Interviewer: The target is a ferredoxin from a Candidatus Aenigmatarchaeota archaeon, possibly just one domain of it, and the binder is a nanobody.

Target sequence: MSQNINEKYEHDRAARKTFKLRIIYNKKGCIAAGHCVLSDPYDFTLDEEFKADLKESKEGEGAQKGVFFKDIETTEPHLVMNAARTCTPKVIAVMDLETGKRIA

Starting nanobody: QVQLQESGGGLVQAGGSLRLSCAASGTISRIGLSGWYRQAPGKEREFVATIRSDGIAHYADSVKGRFTISRDNAKNTVYLQMNSLKPEDTAVYYCAVIEVLRGGSYSTYPYWGQGTQVTVSS

Predicted complex (target, then binder):
Amino acid sequence: MSQNINEKYEHDRAARKTFKLRIIYNKKGCIAAGHCVLSDPYDFTLDEEFKADLKESKEGEGAQKGVFFKDIETTEPHLVMNAARTCTPKVIAVMDLETGKRIA
Amino acid sequence: QVQLQESGGGLVQAGGSLRLSCAASGTISRIGLSGWYRQAPGKEREFVATIRSDGIAHYADSVKGRFTISRDNAKNTVYLQMNSLKPEDTAVYYCAVIEVLRGGSYSTYPYWGQGTQVTVSS
């Protein structure tokens, strides 16, 4: 994972920028480790099997069934980015909607 | 209502061991998920370990094989055994707990402790 991308978003966060992000969560791959809820309780909650649910999200259709999508605006992007970075097998993706690039 | 208090931190030489405790006080039903996080000066809070109420644990790669998370349900306490400590482990360690409420649902927000300092000298 590129260190330069993380450094860029740390600089932008220090300037108190509002980020427009898309959270993409593949629940089928969740290993029920729980740290995404501890890292970002504003976006994730636990279900009865210790898997995360993405709050206020929309499930995809067809081939994207089991994948959940949520767009947020935040001044604290580090919460969801930390959830995504520590998630193994990497079932959470975070997209920057202004640049179109994946940032975690 | 619920307060978490970490203890067991301190100064230790590299290669040494410490055992952290996180005791829950107040009115708590059951602990569903517990975790340890750490934050070094100037850095973001970093995941260390989690343990589920069924005993299944997960660890950050940087601590696998050196740290062990465990729980004692009778005491509502979560532990972090830290062996083979390195200067890079120096941080304030925070515990977090998600409660299982009546009806079986999980609390909306985790409870966090105030932190305990661990300093590993070379």

Where do they meet?

Designer: On a target patch that includes the helical residues A33, G34, H35 and L38, the loop residue P41, and the strand residues L46 and F50. Numbering is sequential along each chain, not an antibody scheme. All structures and outcomes here are computed predictions, not laboratory measurements.

Interviewer: Each trial mutates the running best, initially the starting nanobody. What happens with G32S+S53R+Y109N?

Designer: G32 in CDR1 and S53 in CDR2 graze target F50, while Y109 in CDR3 rests on target P41 and Y42. The variant ranks about level, so it is not kept. The pose shifts, N109 finds no steady partner, and binder E44 gains a salt bridge to target R85. Gains and losses may cancel.

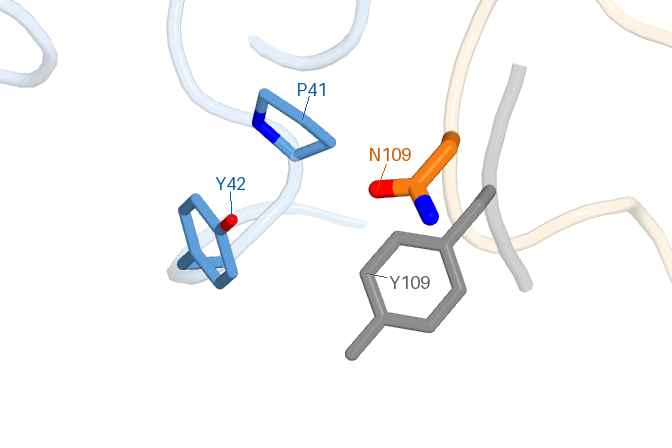
Y109N beside target P41 and Y42, with the old side chain gray, the new one orange and target residues blue. Only one of the repeated predictions is pictured each time, with dashes for its possible hydrogen bonds; a bond that most other predictions lack is treated as absent in the text.

Interviewer: And S34L+A96R+Y106F?

Designer: S34 in CDR1 has no stable contact. In CDR3, A96 brushes target L38, and Y106 lies against target L46, D47 and F50. Predicted affinity is essentially unchanged, and the start stays. R96 hydrogen-bonds to the backbone of target L38, which binder P110 no longer packs against. F106 keeps tyrosine's contacts, suggesting the hydroxyl is dispensable.

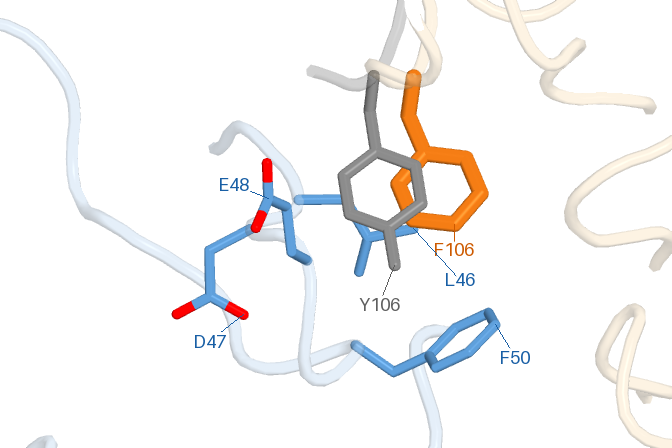
Y106F with target L46, D47, E48 and F50.

Interviewer: What about T50R+A96N+Y106W?

Designer: Alongside those same CDR3 positions, this changes T50 in CDR2, which hydrogen-bonds to the backbone of target A33. It brings a large predicted loss and is dropped. No reliable pose emerges. Arginine may be too long for threonine's close contact, but the other mutations could be responsible.

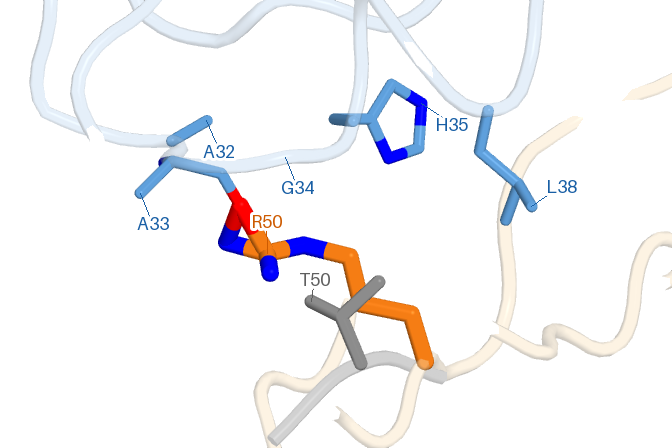
T50R with target A32, A33, G34, H35 and L38.

Interviewer: How does A96V+Y109M+P110W fare?

Designer: All are in CDR3. A96 skims target L38, Y109 covers target P41 and Y42, and P110 sits against target L38 and P41. The variant ranks far lower and is discarded. Its placement is too uncertain for contacts to explain why, though added hydrophobic bulk evidently guarantees nothing.

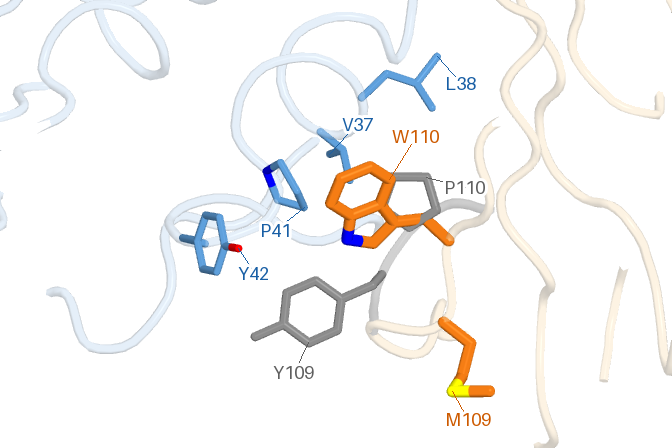
P110W and Y109M, laid onto the earlier design's pose, with target V37, L38, P41 and Y42.

Interviewer: Take S53Y+Y106P+Y109N.

Designer: S53 lightly touches target F50, Y106 meets target L46, D47 and F50, and Y109 meets target P41 and Y42. There is no clear predicted change, so nothing carries forward. Y53 packs against target F50 and P106 retains the old partners, but N109 disengages and binder R52 loses its hold on target A32 and F50. It looks like an even trade.

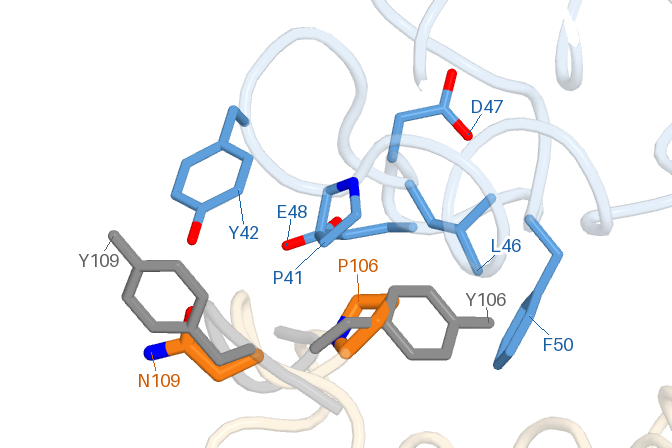
Y106P and Y109N with target P41, Y42, L46, D47, E48 and F50.

Interviewer: And S53H+Y106F+Y109H, at the same positions?

Designer: The serine by target F50 and both interface tyrosines are replaced again. This too ranks about the same and is set aside. H53 leans on target F50, F106 preserves its contacts, and H109 makes no lasting ones. Binder E44 also approaches the like-charged target E10. Y109's packing seems replaceable in this design.

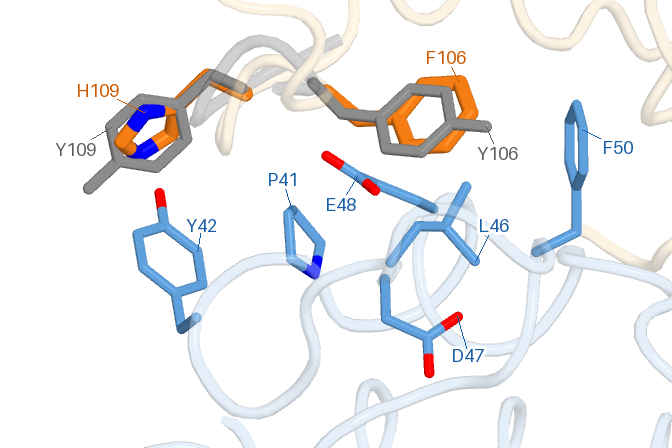
Y106F and Y109H with target P41, Y42, L46, D47, E48 and F50.

Interviewer: What does L33F+H58L+Y106I do?

Designer: L33 in CDR1 nestles among target G34, L38 and L46, H58 in CDR2 touches target A33, and Y106 lies on the target's strand. Predicted affinity decreases, and the mutations are dropped. Phenylalanine might crowd leucine's space, but without a dependable pose that is a guess.

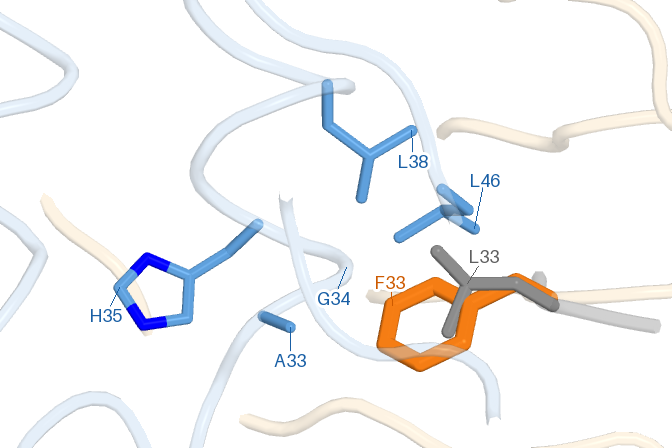
L33F with target A33, G34, H35, L38 and L46.

Interviewer: How about G35N+Y106N+P110R?

Designer: G35 in CDR1 just reaches target L38, P110 contacts target L38 and P41, and Y106 covers target L46, D47 and F50. The result is a predicted loss, leaving the start in place. The complex is unresolved, though polar side chains plausibly suit these largely nonpolar surfaces poorly.

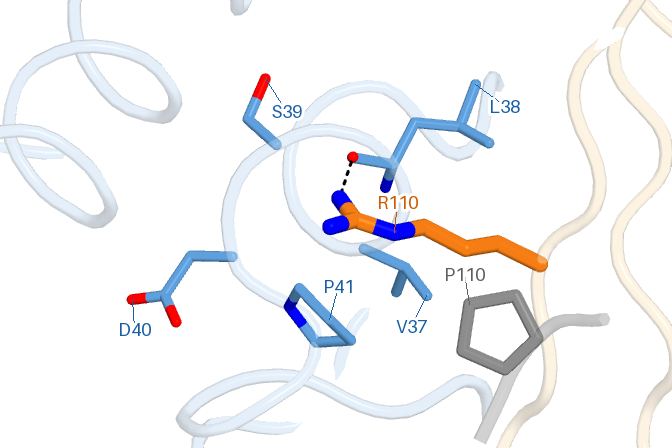
P110R with target V37, L38, S39, D40 and P41.

Interviewer: What comes of I31K+G32S+R52N?

Designer: The binder's I31 in CDR1 has no steady contact, and G32 grazes target F50. R52 in CDR2 lies against that ring and hydrogen-bonds to the backbone of target A32. The variant ranks higher and becomes the running best.

In a shifted pose, K31 hydrogen-bonds to the backbone of target E48, while N52 keeps only the F50 packing. Binder H58 bonds to the backbone of target I31, and binder E44 pairs with target R85. These polar links may outweigh those lost, but no mutation can take sole credit.

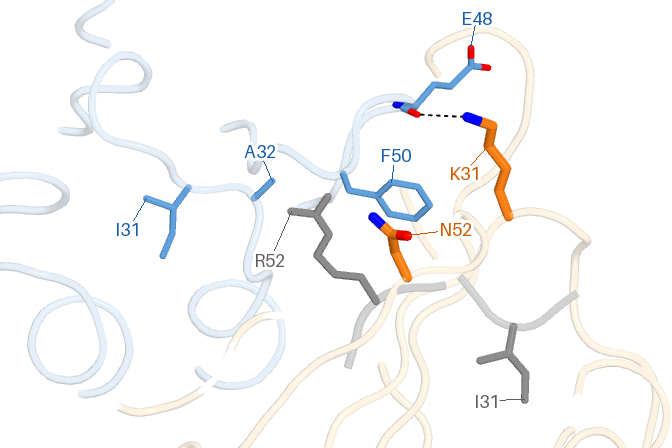
R52N and I31K with target I31, A32, E48 and F50.

Interviewer: From there, what about S53R+H58D+Y109N?

Designer: S53 brushes target F50, H58 has its new backbone bond to target I31, and Y109 rests on target P41. Predicted affinity decreases sharply, so none is kept. No trustworthy pose remains. S53R and Y109N were tolerated together earlier, which casts suspicion on H58D, since aspartate cannot donate a hydrogen bond to a backbone carbonyl. The background differs, though.

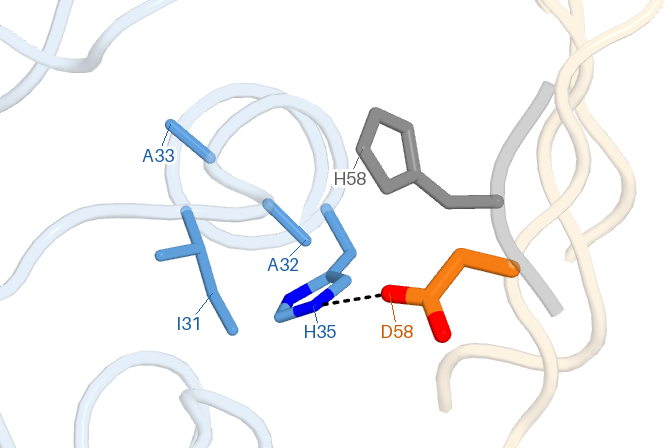
H58D with target I31, A32, A33 and H35.

Interviewer: And N52H+S105Y?

Designer: N52 sits against target F50, and S105 in CDR3 only skims target L46. This is a predicted gain, and both mutations join the running best. H52 packs against target A32 and F50 and restores the bond to A32's backbone. A ring that also donates a hydrogen bond plausibly suits this spot. Y105 makes no stable contact but could influence the loop's shape.

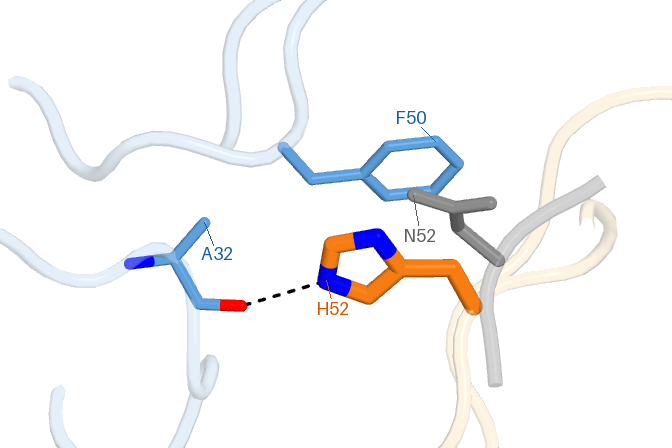
N52H with target A32 and F50.

Interviewer: What happens with L33I+A96L?

Designer: L33 now touches target L46 and F50, and A96 grazes target L38. The pair ranks far lower and is rejected. I33 keeps its partners and L96 presses on target L38, but the pose moves. Binder T50 loses its hydrogen bond to target A33, and binder S107 its bonds to target T45 and L46. Altered packing may pull these polar anchors out of alignment.

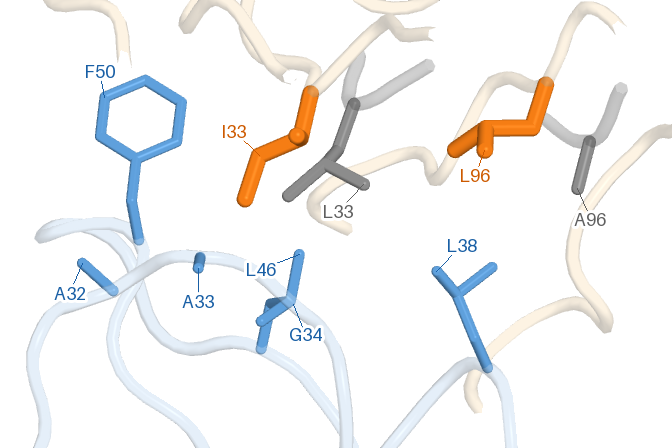
L33I and A96L with target A32, A33, G34, L38, L46 and F50.

Interviewer: How does D54E+R102N+G103Y compare?

Designer: D54 in CDR2 is in light contact with target F50. In CDR3, R102 brushes target E48, and G103 hydrogen-bonds to it through its own backbone. Predicted affinity decreases, and the running best stands. E54 packs against target F50, but Y103 loses the bond. Glycine's flexibility may have allowed it, and removing a positive charge near target E48 could also cost something.

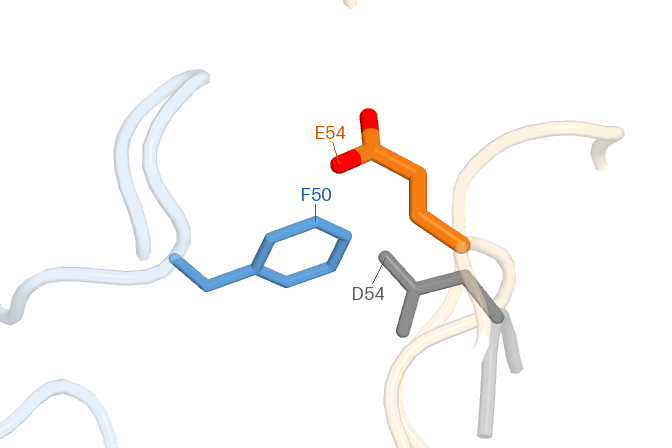
D54E with target F50.

Interviewer: And R102K+Y106L?

Designer: R102 borders target E48, and Y106, in this running best, lies against target T45 and K55. The variant ranks lower and is not kept. K102 preserves the charge and the faint contact, whereas L106 only grazes target T45 and L46. Losing the ring's broad surface is the likelier cause.

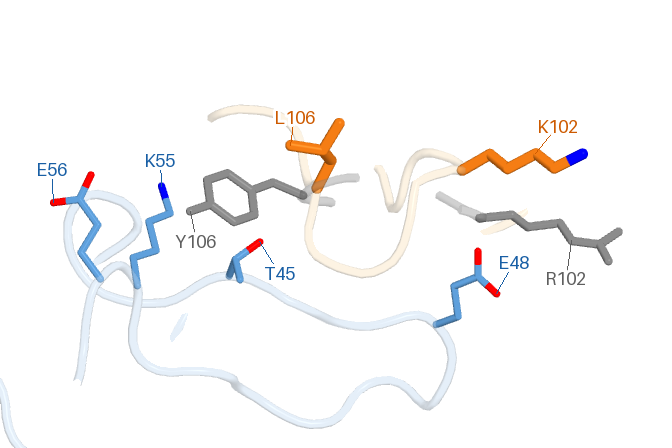
Y106L and R102K with target T45, E48, K55 and E56.

Interviewer: What about Y106Q+S107L?

Designer: Y106 has that same packing. Its CDR3 neighbor S107 hydrogen-bonds to target T45 through both backbone and side chain, and also bonds to the backbone of target L46. This gives a predicted loss and is dropped. Neither new residue holds a steady contact. Leucine lacks serine's hydroxyl and needs more room, which may lift the loop off the strand.

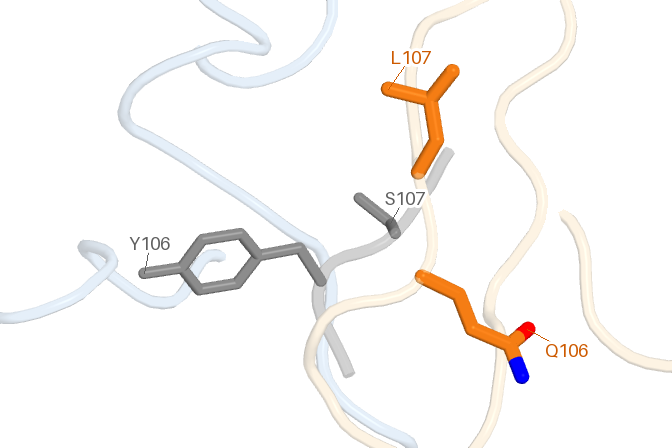
S107L and Y106Q, with the old binder laid onto the new pose and no target residue close enough to draw.

Interviewer: Consider L33I+L101I+S107I.

Designer: L33 contacts target L46 and F50, L101 in CDR3 skims target E48, and S107 ties into the target's strand. The predicted loss is large, and the running best stays. I33 retains its partners, but I101 and I107 have none, despite a new salt bridge from binder K31 to target E48. Losing serine's bonds probably matters. L33I also appears in another large loss, though never alone.

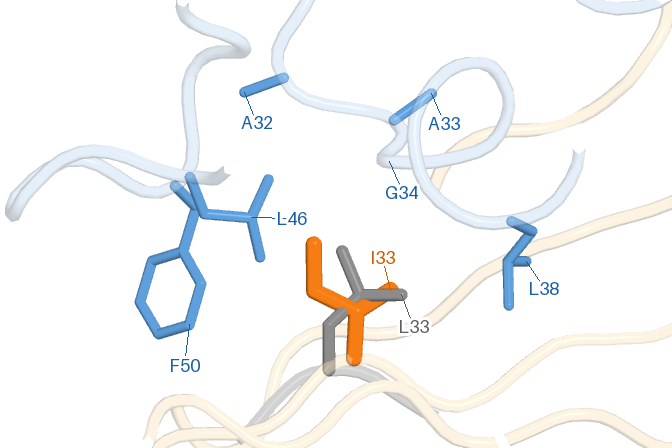
L33I with target A32, A33, G34, L38, L46 and F50.

Interviewer: And H52N+L101Q+P110Y?

Designer: H52 bonds to target A32 and packs against it and F50. L101 brushes target E48, and P110 rests on target L38 and P41. Predicted affinity increases, making this the running best.

The pose shifts, and N52 keeps only target F50. Q101 lies against target T45 and forms a backbone-to-backbone hydrogen bond with target L46. Y110 covers proline's former partners, and binder T108 bonds to the backbone of target P41. A better-seated CDR3 may outweigh the contacts CDR2 gives up, although the mutations' effects cannot be separated.

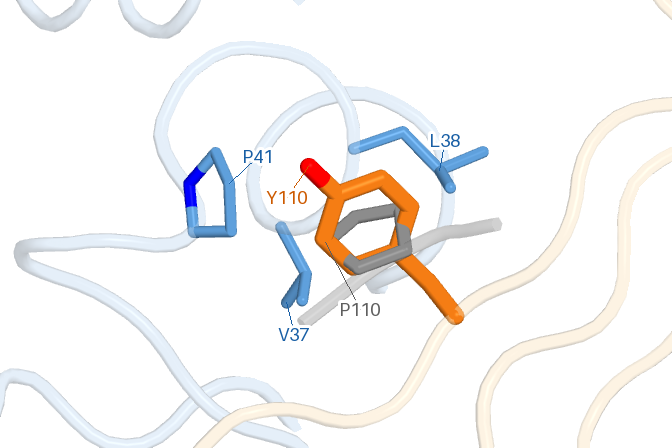
P110Y with target V37, L38 and P41.

Interviewer: Which design is best overall?

Designer: That one, which carries I31K+G32S+R52N+L101Q+S105Y+P110Y relative to the start. It ranks far higher than the starting nanobody, and its predicted interface is moderately confident.

Final sequence: QVQLQESGGGLVQAGGSLRLSCAASGTISRKSLSGWYRQAPGKEREFVATINSDGIAHYADSVKGRFTISRDNAKNTVYLQMNSLKPEDTAVYYCAVIEVQRGGYYSTYYYWGQGTQVTVSS

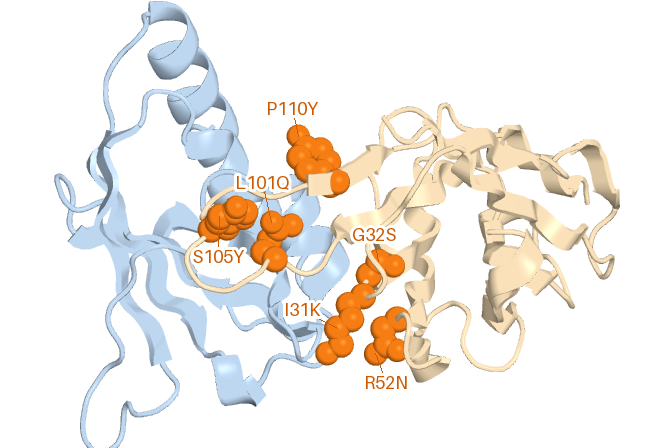
The final complex, with the target pale blue, the binder pale orange and side chains that differ from the start as orange spheres.

Interviewer: So what does this target want from a binder?

Designer: The predictions favor nonpolar and aromatic cover for target L38, P41 and L46, supplied by binder L33, Y37, A96, I98, V100, Y110 and W112. Around it they favor polar anchors: binder K31 to the backbone of target E48, binder E44 to target R85, and binder R45 to target H35. Asparagine or histidine at binder position 52 suits target F50, depending on the pose.

They also favor a CDR3 held against the target's strand, with Q101 bonding to target L46, aromatic Y106 on target K55, and T108 bonding to target P41, F44 and T45.

They disfavor combinations that remove hydrogen bonds at binder T50, H58, G103 or S107, replace L33, or trade away Y106's ring once it rests on target K55. Since mutations came in groups, these are cautions about combinations rather than rules for single residues.